Editing a nanobody against a TetR/AcrR family regulator

The starting design was a nanobody (VHH) placed against a largely helical surface of a TetR/AcrR family transcriptional regulator from Nocardiopsaceae. All structures and binding effects here are model predictions, so experiments might show something different. Residues are numbered sequentially along each chain, without an antibody numbering scheme.

Target sequence: MGTSRIGAPAPATDPDRPALPPMRRDAEDNRRRILRAAHECFRERGLDLPMAAVARRSGVGTATLYRRFPTKDALVMELFADSAAQYENVFDAALAHADPWRGMEYALRRCSILQVEGRVCSPEFAARFPSHAERHAREGREKLAAVLDRARGAGVVRAGITTDDVEMLFEAVGGLAASAEPHRRAQRLVSHLLASFAA

Starting design: QVQLAESGGGLVQPGGSLRLSCSASGGYTGGGAVGWYRQAPGKQRELVASIDFNLGGTTNYADSVKGRFTISRDNVEKRVYLEMNNLKPEDTAVYYCNAMGPFSQYWGQGTQVTVSS

The two are predicted to dock like this:
Amino acid sequence: MGTSRIGAPAPATDPDRPALPPMRRDAEDNRRRILRAAHECFRERGLDLPMAAVARRSGVGTATLYRRFPTKDALVMELFADSAAQYENVFDAALAHADPWRGMEYALRRCSILQVEGRVCSPEFAARFPSHAERHAREGREKLAAVLDRARGAGVVRAGITTDDVEMLFEAVGGLAASAEPHRRAQRLVSHLLASFAA
Amino acid sequence: QVQLAESGGGLVQPGGSLRLSCSASGGYTGGGAVGWYRQAPGKQRELVASIDFNLGGTTNYADSVKGRFTISRDNVEKRVYLEMNNLKPEDTAVYYCNAMGPFSQYWGQGTQVTVSS
Repeated sequence: MGTSRIGAPAPATDPDRPALPPMRRDAEDNRRRILRAAHECFRERGLDLPMAAVARRSGVGTATLYRRFPTKDALVMELFADSAAQYENVFDAALAHADPWRGMEYALRRCSILQVEGRVCSPEFAARFPSHAERHAREGREKLAAVLDRARGAGVVRAGITTDDVEMLFEAVGGLAASAEPHRRAQRLVSHLLASFAA
Repeated sequence: QVQLAESGGGLVQPGGSLRLSCSASGGYTGGGAVGWYRQAPGKQRELVASIDFNLGGTTNYADSVKGRFTISRDNVEKRVYLEMNNLKPEDTAVYYCNAMGPFSQYWGQGTQVTVSS
């Protein structure tokens, strides 16, 4: 079991996630390259990702790709798990920050980058893995609410700011993904909204 | 509170057409993705069509409806439509719209489409 104490992939209790053995260092490097390439293909084509294109873009051979991810579903589930883990790591770090305002700022800025770089959960994913899609939405919203509640409770965020307001920000930021400088423009939009959130 | 409402369902003969509409209220901007799903009695809910507004309105379709169904957005009315042409008895189902944001998913209550002679 390759589970660690820190931000590990989903535990073995997830019946939809294929059980994958622990890997050597060079195989883990290939995994990261494959997932990066898959994220790029996903942004271009959604979940209709041709496995050959992922192999080409990642720089691994097709045989290596299929040895690691025997089916497209296995790759898609790992792509989702990787994306979900990145959001979870951001929220955990935000909640652990000593300053509630700086924690919230970190969460909003980091999640905005993730939004610009690609969607975590698509309608096609939700059709194939409805329980995972529902859990991701619920758990993400709960963690976002916890970050906001902490900042509001400390008096650093206006009492009327809601999780819906922050979701609106992330939707707007996602719309910048096709723009010329999406990361820079996302950060500027976040800065304006953070100023308006301040108590 | 985000609320989705479907309309445009009904009874139609094989080969006929319907246009479903999905609208949202309660703070949802429509900036994420919208999907149309259907569920026939005794079957699992399946994705029929989707449109992702963050990627320039990229669309996806189930193979069973390609060439017959079209998903689109009217930015003036702030609605998402499903144009269904050349309807077949196997298209009979309750059709649901779904709106997805970063950490949110909302479903409408569904509209019945029945294709029968």

The binder's Ala33, Leu47, Ser50 and Met100 gathered around target Pro123, whose backbone accepted a hydrogen bond from framework Tyr37. In CDR3, Pro102 lay against target Gln115, Phe170 and Glu171, while Phe103 nestled among target Tyr87, Phe91, Gly140, Arg141 and Phe170. Binder Thr29 and Ser104 hydrogen-bonded to target Glu171 and Glu167, respectively.

The first edit, D52N in CDR2, improved the modelled interface. Asp52 had made no consistent contact, and Asn52 only grazed the target from Val120 to Pro123. Elsewhere, binder Ser50 gained a hydrogen bond to target Glu124, and binder Leu47 reached target Ala127. Removing a negative charge near this mostly nonpolar stretch and the acidic Glu124 may have helped. This became the best design so far.

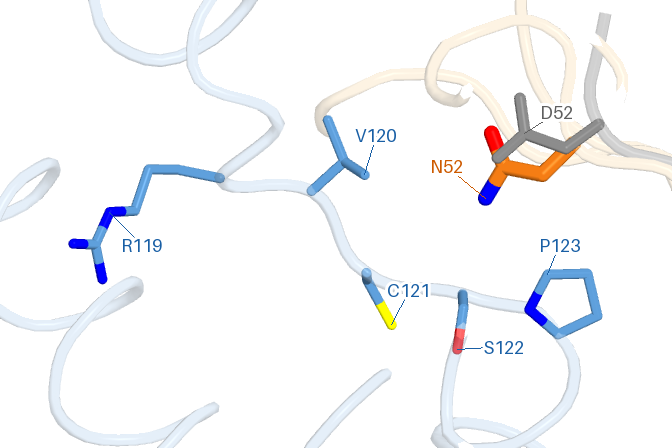
D52N beside target Arg119 to Pro123, with the old side chain in gray, the new one in orange and target residues in blue. Each close-up shows one of several predicted models, with close polar atoms joined by dashes; a bond that most other predictions lack is treated as absent in the text.

T29N in CDR1 left predicted binding about the same. Thr29 had rested on target Met168 and hydrogen-bonded to Glu171, whereas Asn29 merely brushed Glu171. New CDR2 contacts with target Arg43, Arg45 and Gly174 may have compensated, or the threonine may have contributed little. The edit was not kept.

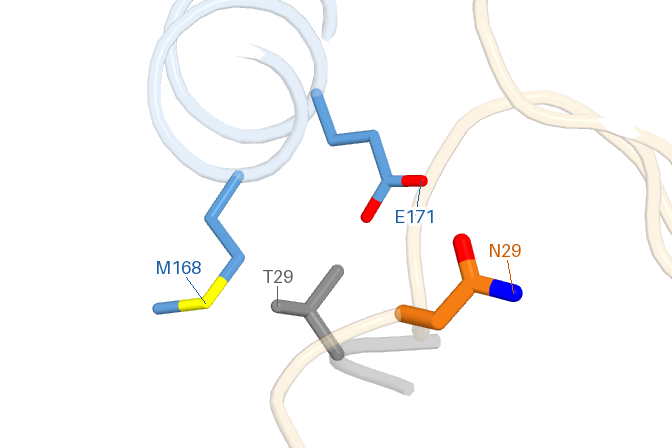
T29N with target Met168 and Glu171.

For M100L+F103Y+S104N, all in CDR3, the predicted effect was negative. Leu100 stayed on target Cys121 to Pro123 but lost Ala126. Tyr103 lost target Tyr87 and gained Leu144, and binder Pro102 parted from target Gln115. Asn104 hydrogen-bonded to target Arg141 as well as Glu167. A hydroxyl may be awkward in the aromatic pocket around position 103, though that edit was never tested alone. The design was set aside.

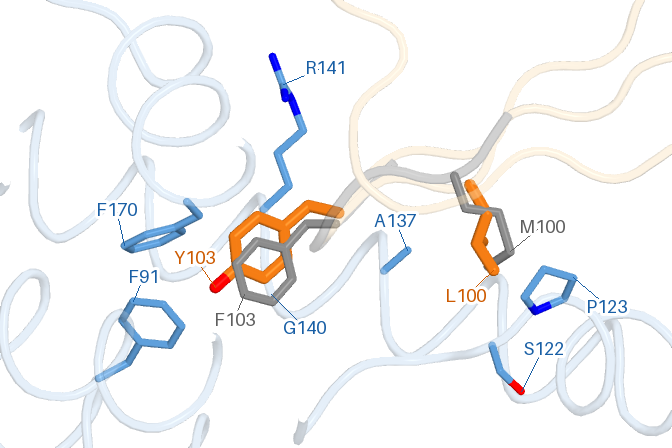
F103Y and M100L with target Phe91, Pro123, Arg141 and Phe170.

T29P+N54G+L55F brought a large predicted loss and was dropped. Pro29, which cannot donate a hydrogen bond, retained only a glancing contact with target Glu171. In CDR2, Asn54 and Leu55 had touched target Val120 and Phe42, respectively, but neither Gly54 nor Phe55 found a lasting partner. Binder Asp63 also ended up near the like-charged target Asp48. Any of these changes could have contributed.

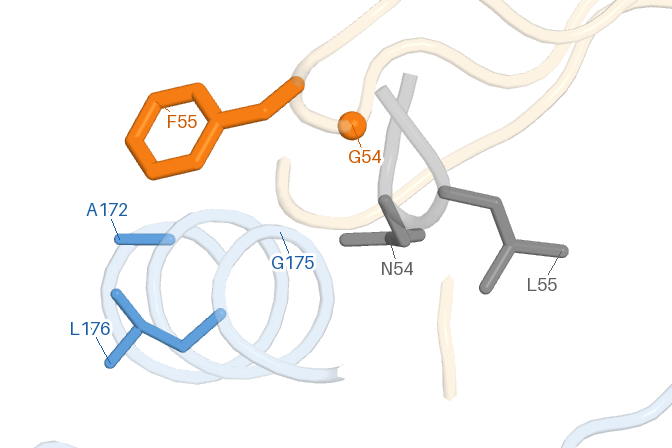
L55F and N54G near target Ala172, Gly175 and Leu176, with the old binder laid onto the new pose.

The design carrying G35M+T58L+S104W was expected to be a weaker binder. Met35 in CDR1 and Leu58 in CDR2 made fuller contact with target Pro123 and Arg45, respectively. However, Trp104 only leaned on target Glu167, where serine had formed a hydrogen bond. The bonds from the binder's Phe103 backbone to Glu167 and from its Ser50 to target Glu124 also disappeared. The added packing apparently did not repay these losses, and the edits were discarded.

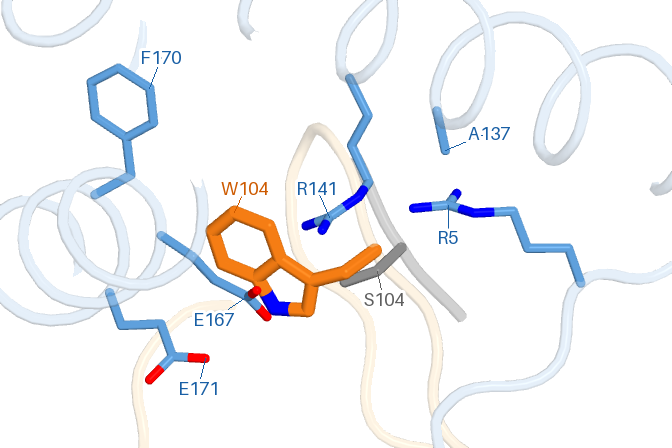
S104W with target Arg141, Glu167, Phe170 and Glu171.

With T29D+G35H+S50Y, the modelled interface deteriorated. Asp29 lost threonine's hydrogen bond to target Glu171, a poor partner for another acid. His35 packed against target Pro123, but Tyr50 held neither Pro123 nor Glu124. The pose shifted, and binder Ala33 and Leu47 lost contacts in the same area, suggesting that the larger rings crowded it. D52N alone remained the best design so far.

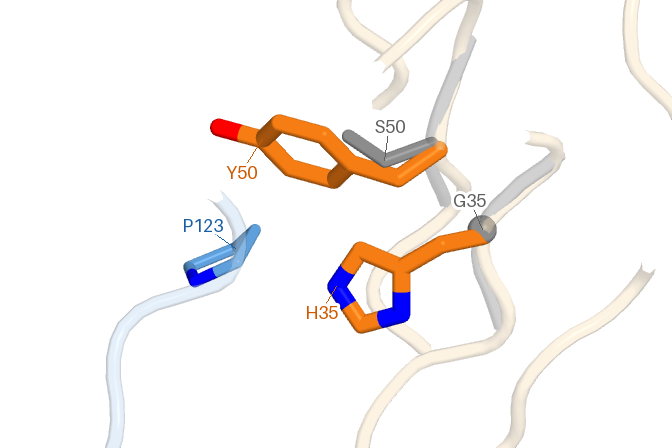
S50Y and G35H around target Pro123, with the old binder laid onto the new pose.

P102L in CDR3 gave a predicted gain. Leu102 kept proline's contacts with target Gln115 and Phe170 and exchanged Glu171 for Tyr87. The backbone of binder Thr29 gained a hydrogen bond to Glu171, while binder Phe103 and Ser104 lost theirs to target Glu167. Reaching further into the aromatic pocket with a nonpolar side chain seemed to outweigh the lost bonds. P102L was carried forward with D52N.

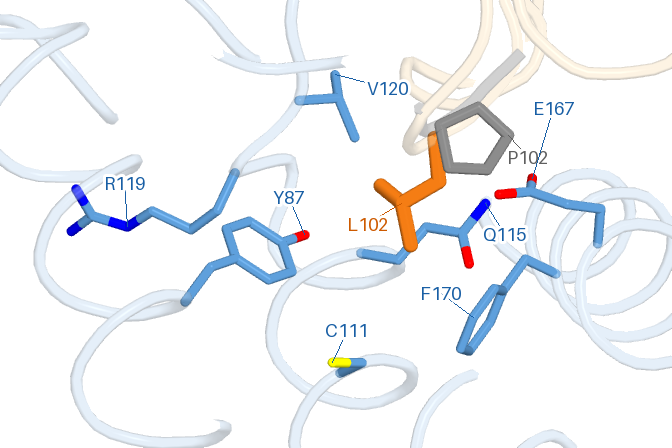
P102L among target Tyr87, Cys111, Gln115 and Phe170.

The predicted effect of L55I+M100L+Q105N was positive. In CDR2, Ile55 lay on target Arg43, where leucine had touched Phe42 and Val120. Leu100 kept target Cys121, Pro123 and Ala126, giving up Ser122. Gln105 had only skimmed the target, but the shorter Asn105 hydrogen-bonded to its Glu134. Binder Tyr37 also bonded to the backbone of target Ala127, and binder Phe103 reached target Cys111. No single edit could be credited, and all three joined the best design so far.

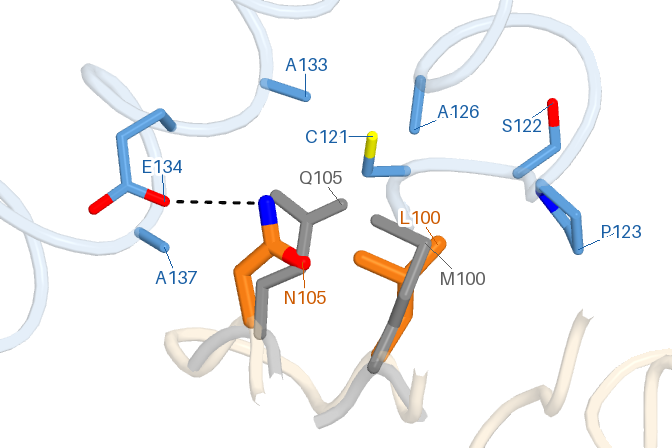
M100L and Q105N with target Cys121, Pro123, Ala126 and Glu134.

L100N produced a large predicted loss. Leu100 had covered target Cys121, Pro123 and Ala126, but with Asn100 the binder could not be placed reliably, leaving no new contacts to interpret. Asparagine is close to leucine in size, so its polarity was the likely problem on this nonpolar patch. Leucine stayed.

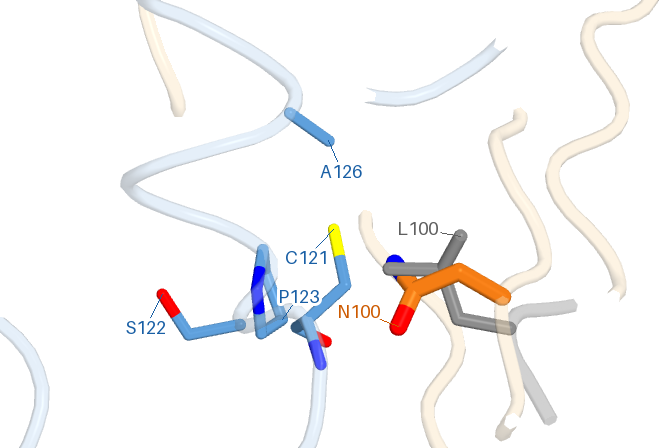
L100N with target Cys121, Ser122, Pro123 and Ala126.

The L100A design was expected to be a much weaker binder and was also rejected. Again, no trustworthy binding arrangement emerged. Alanine is nonpolar, but its methyl group was probably too short to span target Cys121, Pro123 and Ala126 as leucine had. The position seemed to need bulk as well as hydrophobicity.

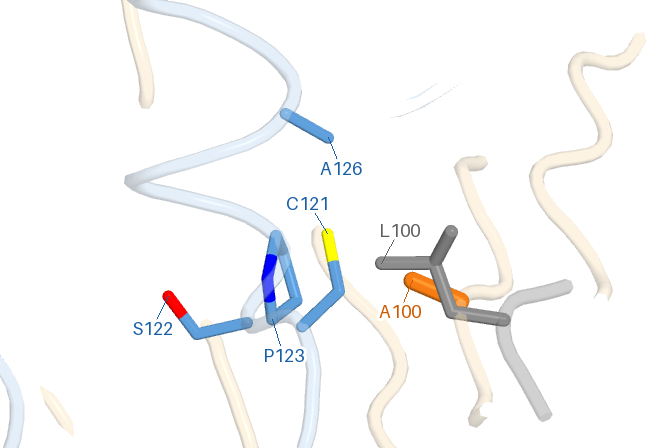
L100A with target Cys121, Ser122, Pro123 and Ala126.

F53Y+L100S+N105M had a negative predicted effect. Tyr53 in CDR2, like phenylalanine before it, hardly met the target near Gly174. Ser100 lost leucine's packing, and Met105 lay on target Ala133 and Glu134 without asparagine's hydrogen bond. Binder Tyr37, Leu47 and Ser50 also lost interactions. The contacts did not explain why this design suffered less than those with Asn100 or Ala100. It was not carried forward.

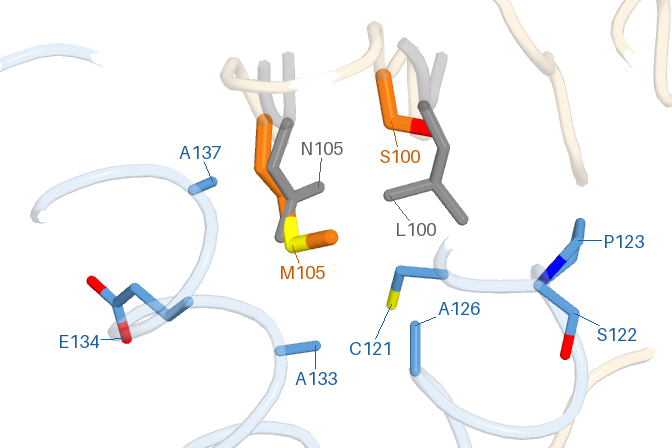
N105M and L100S with target Pro123, Ala126, Ala133 and Glu134.

After N52D+L100Q+L102P, the modelled interface deteriorated sharply. The design restored the starting residues at 52 and 102 and put a polar amide at 100, removing the leucines that had packed around target Pro123 and Tyr87. Its pose was too uncertain to describe. The result agreed with the earlier single edits at these positions, though their shares could not be separated. None was retained.

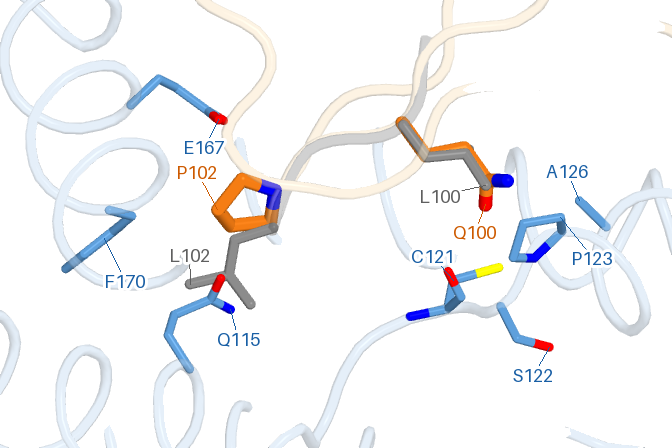
L102P and L100Q with target Gln115, Pro123, Ala126 and Phe170.

S50A+I55F+L102F led to a large predicted loss. Ala50 still touched target Pro123 but had no hydroxyl for Glu124. Phe55 added target Gly118 and Ala177 to isoleucine's Arg43 contact, and Phe102 added target Cys111 to leucine's contacts. Meanwhile, framework Tyr37 lost its bond to target Ala127, and framework Leu47 left Glu124 and Ala127. The bigger rings may have pushed the framework away, or the missing hydroxyl may have loosened it. The best design so far was unchanged.

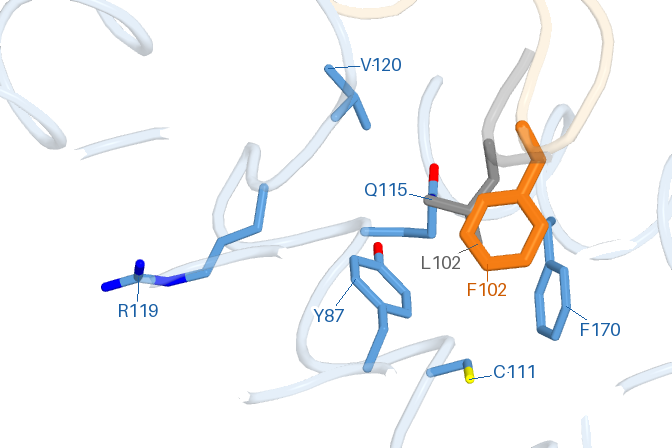
L102F among target Tyr87, Cys111, Gln115 and Phe170.

With N105F, the nanobody was expected to be a weaker binder. Phe105 spread over target Ala126, Ala133 and Glu134, but gave up asparagine's hydrogen bond to Glu134. As with Met105, packing appeared to be a poor substitute for a polar partner beside this carboxylate. Asn105 was kept.

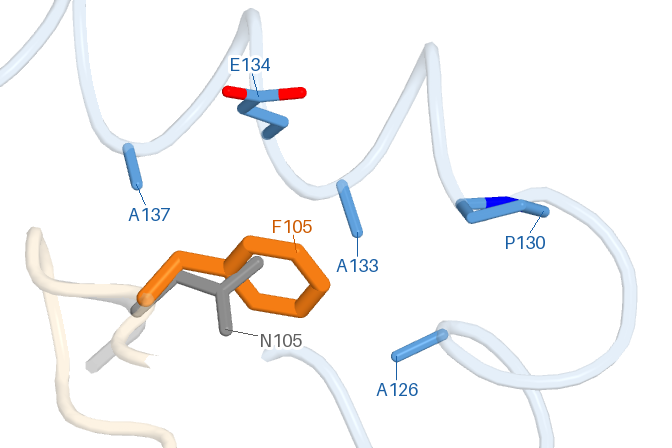
N105F with target Ala126, Pro130, Ala133 and Glu134.

The predicted effect of L102A was strongly negative. Ala102 still touched target Phe170 but no longer reached Tyr87 or Gln115, and binder Phe103 lost target Cys111. The backbones of Ala102 and Phe103 gained hydrogen bonds to target Glu167, which apparently could not make up for an underfilled pocket. The edit was discarded.

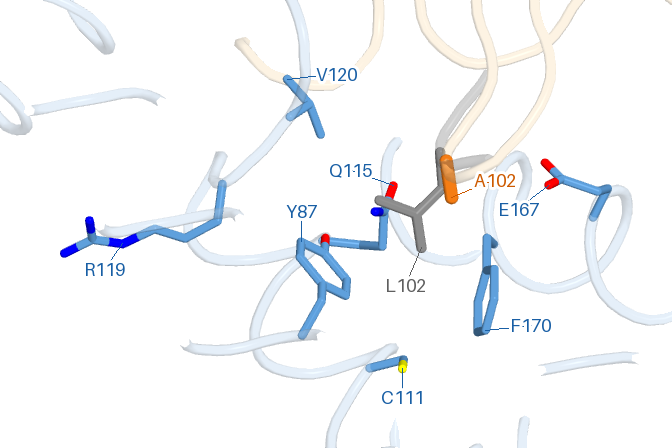
L102A with target Tyr87, Gln115, Glu167 and Phe170.

S50A+L102V+Y106L made the modelled interface deteriorate greatly. Ala50 again lost the hydrogen bond to target Glu124. Val102 kept leucine's partners and added a backbone bond to target Glu167, yet binder Phe103 lost target Cys111 and binder Tyr37 lost its bond to target Ala127. Tyr106 in CDR3 had grazed target Arg141, while Leu106 made no regular contact. Valine's shorter reach and the missing serine hydroxyl were both plausible causes, and the edits were not adopted.

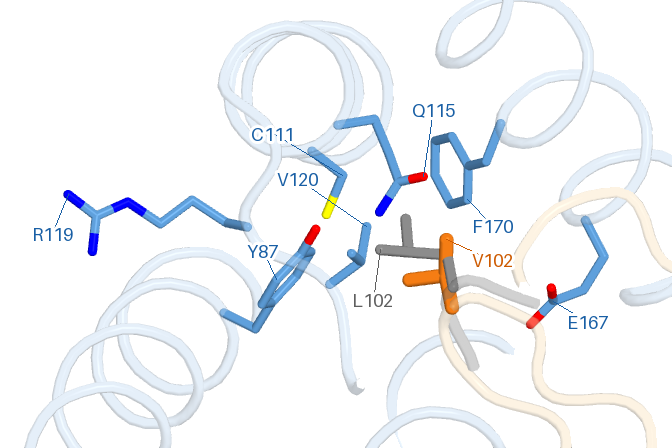
L102V with target Tyr87, Cys111, Gln115, Glu167 and Phe170.

The best design overall was D52N+L55I+M100L+P102L+Q105N. Its interface was modelled with confidence, and it was expected to be a much stronger binder than the starting design.

Final design: QVQLAESGGGLVQPGGSLRLSCSASGGYTGGGAVGWYRQAPGKQRELVASINFNIGGTTNYADSVKGRFTISRDNVEKRVYLEMNNLKPEDTAVYYCNALGLFSNYWGQGTQVTVSS

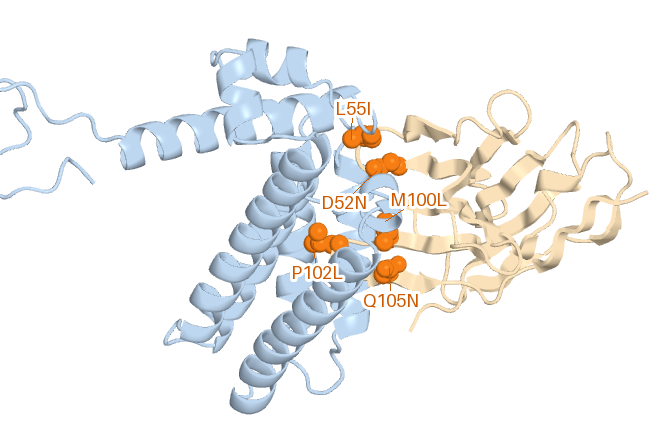
The final complex, with the target in pale blue, the binder in pale orange and side chains that differ from the start as orange spheres.

Against this target, the predictions favor a hydrophobic CDR3 core. Binder position 100 wants a sizeable nonpolar side chain, such as leucine or methionine, over target Cys121, Pro123 and Ala126. Leucine at 102 and phenylalanine at 103 suit the pocket lined by target Tyr87, Phe91 and Phe170. Around that core, the predictions favor neutral Asn52, Asn105 as a donor to target Glu134, and undisturbed contacts from binder Tyr37, Leu47 and Ser50 to target Pro123, Glu124 and Ala127, although Ser50 was only changed in combinations. They argue against small or polar residues at 100, a short side chain at 102, aspartate at 52, and added bulk that gains packing at the expense of hydrogen bonds to the target's Glu124 or Glu134.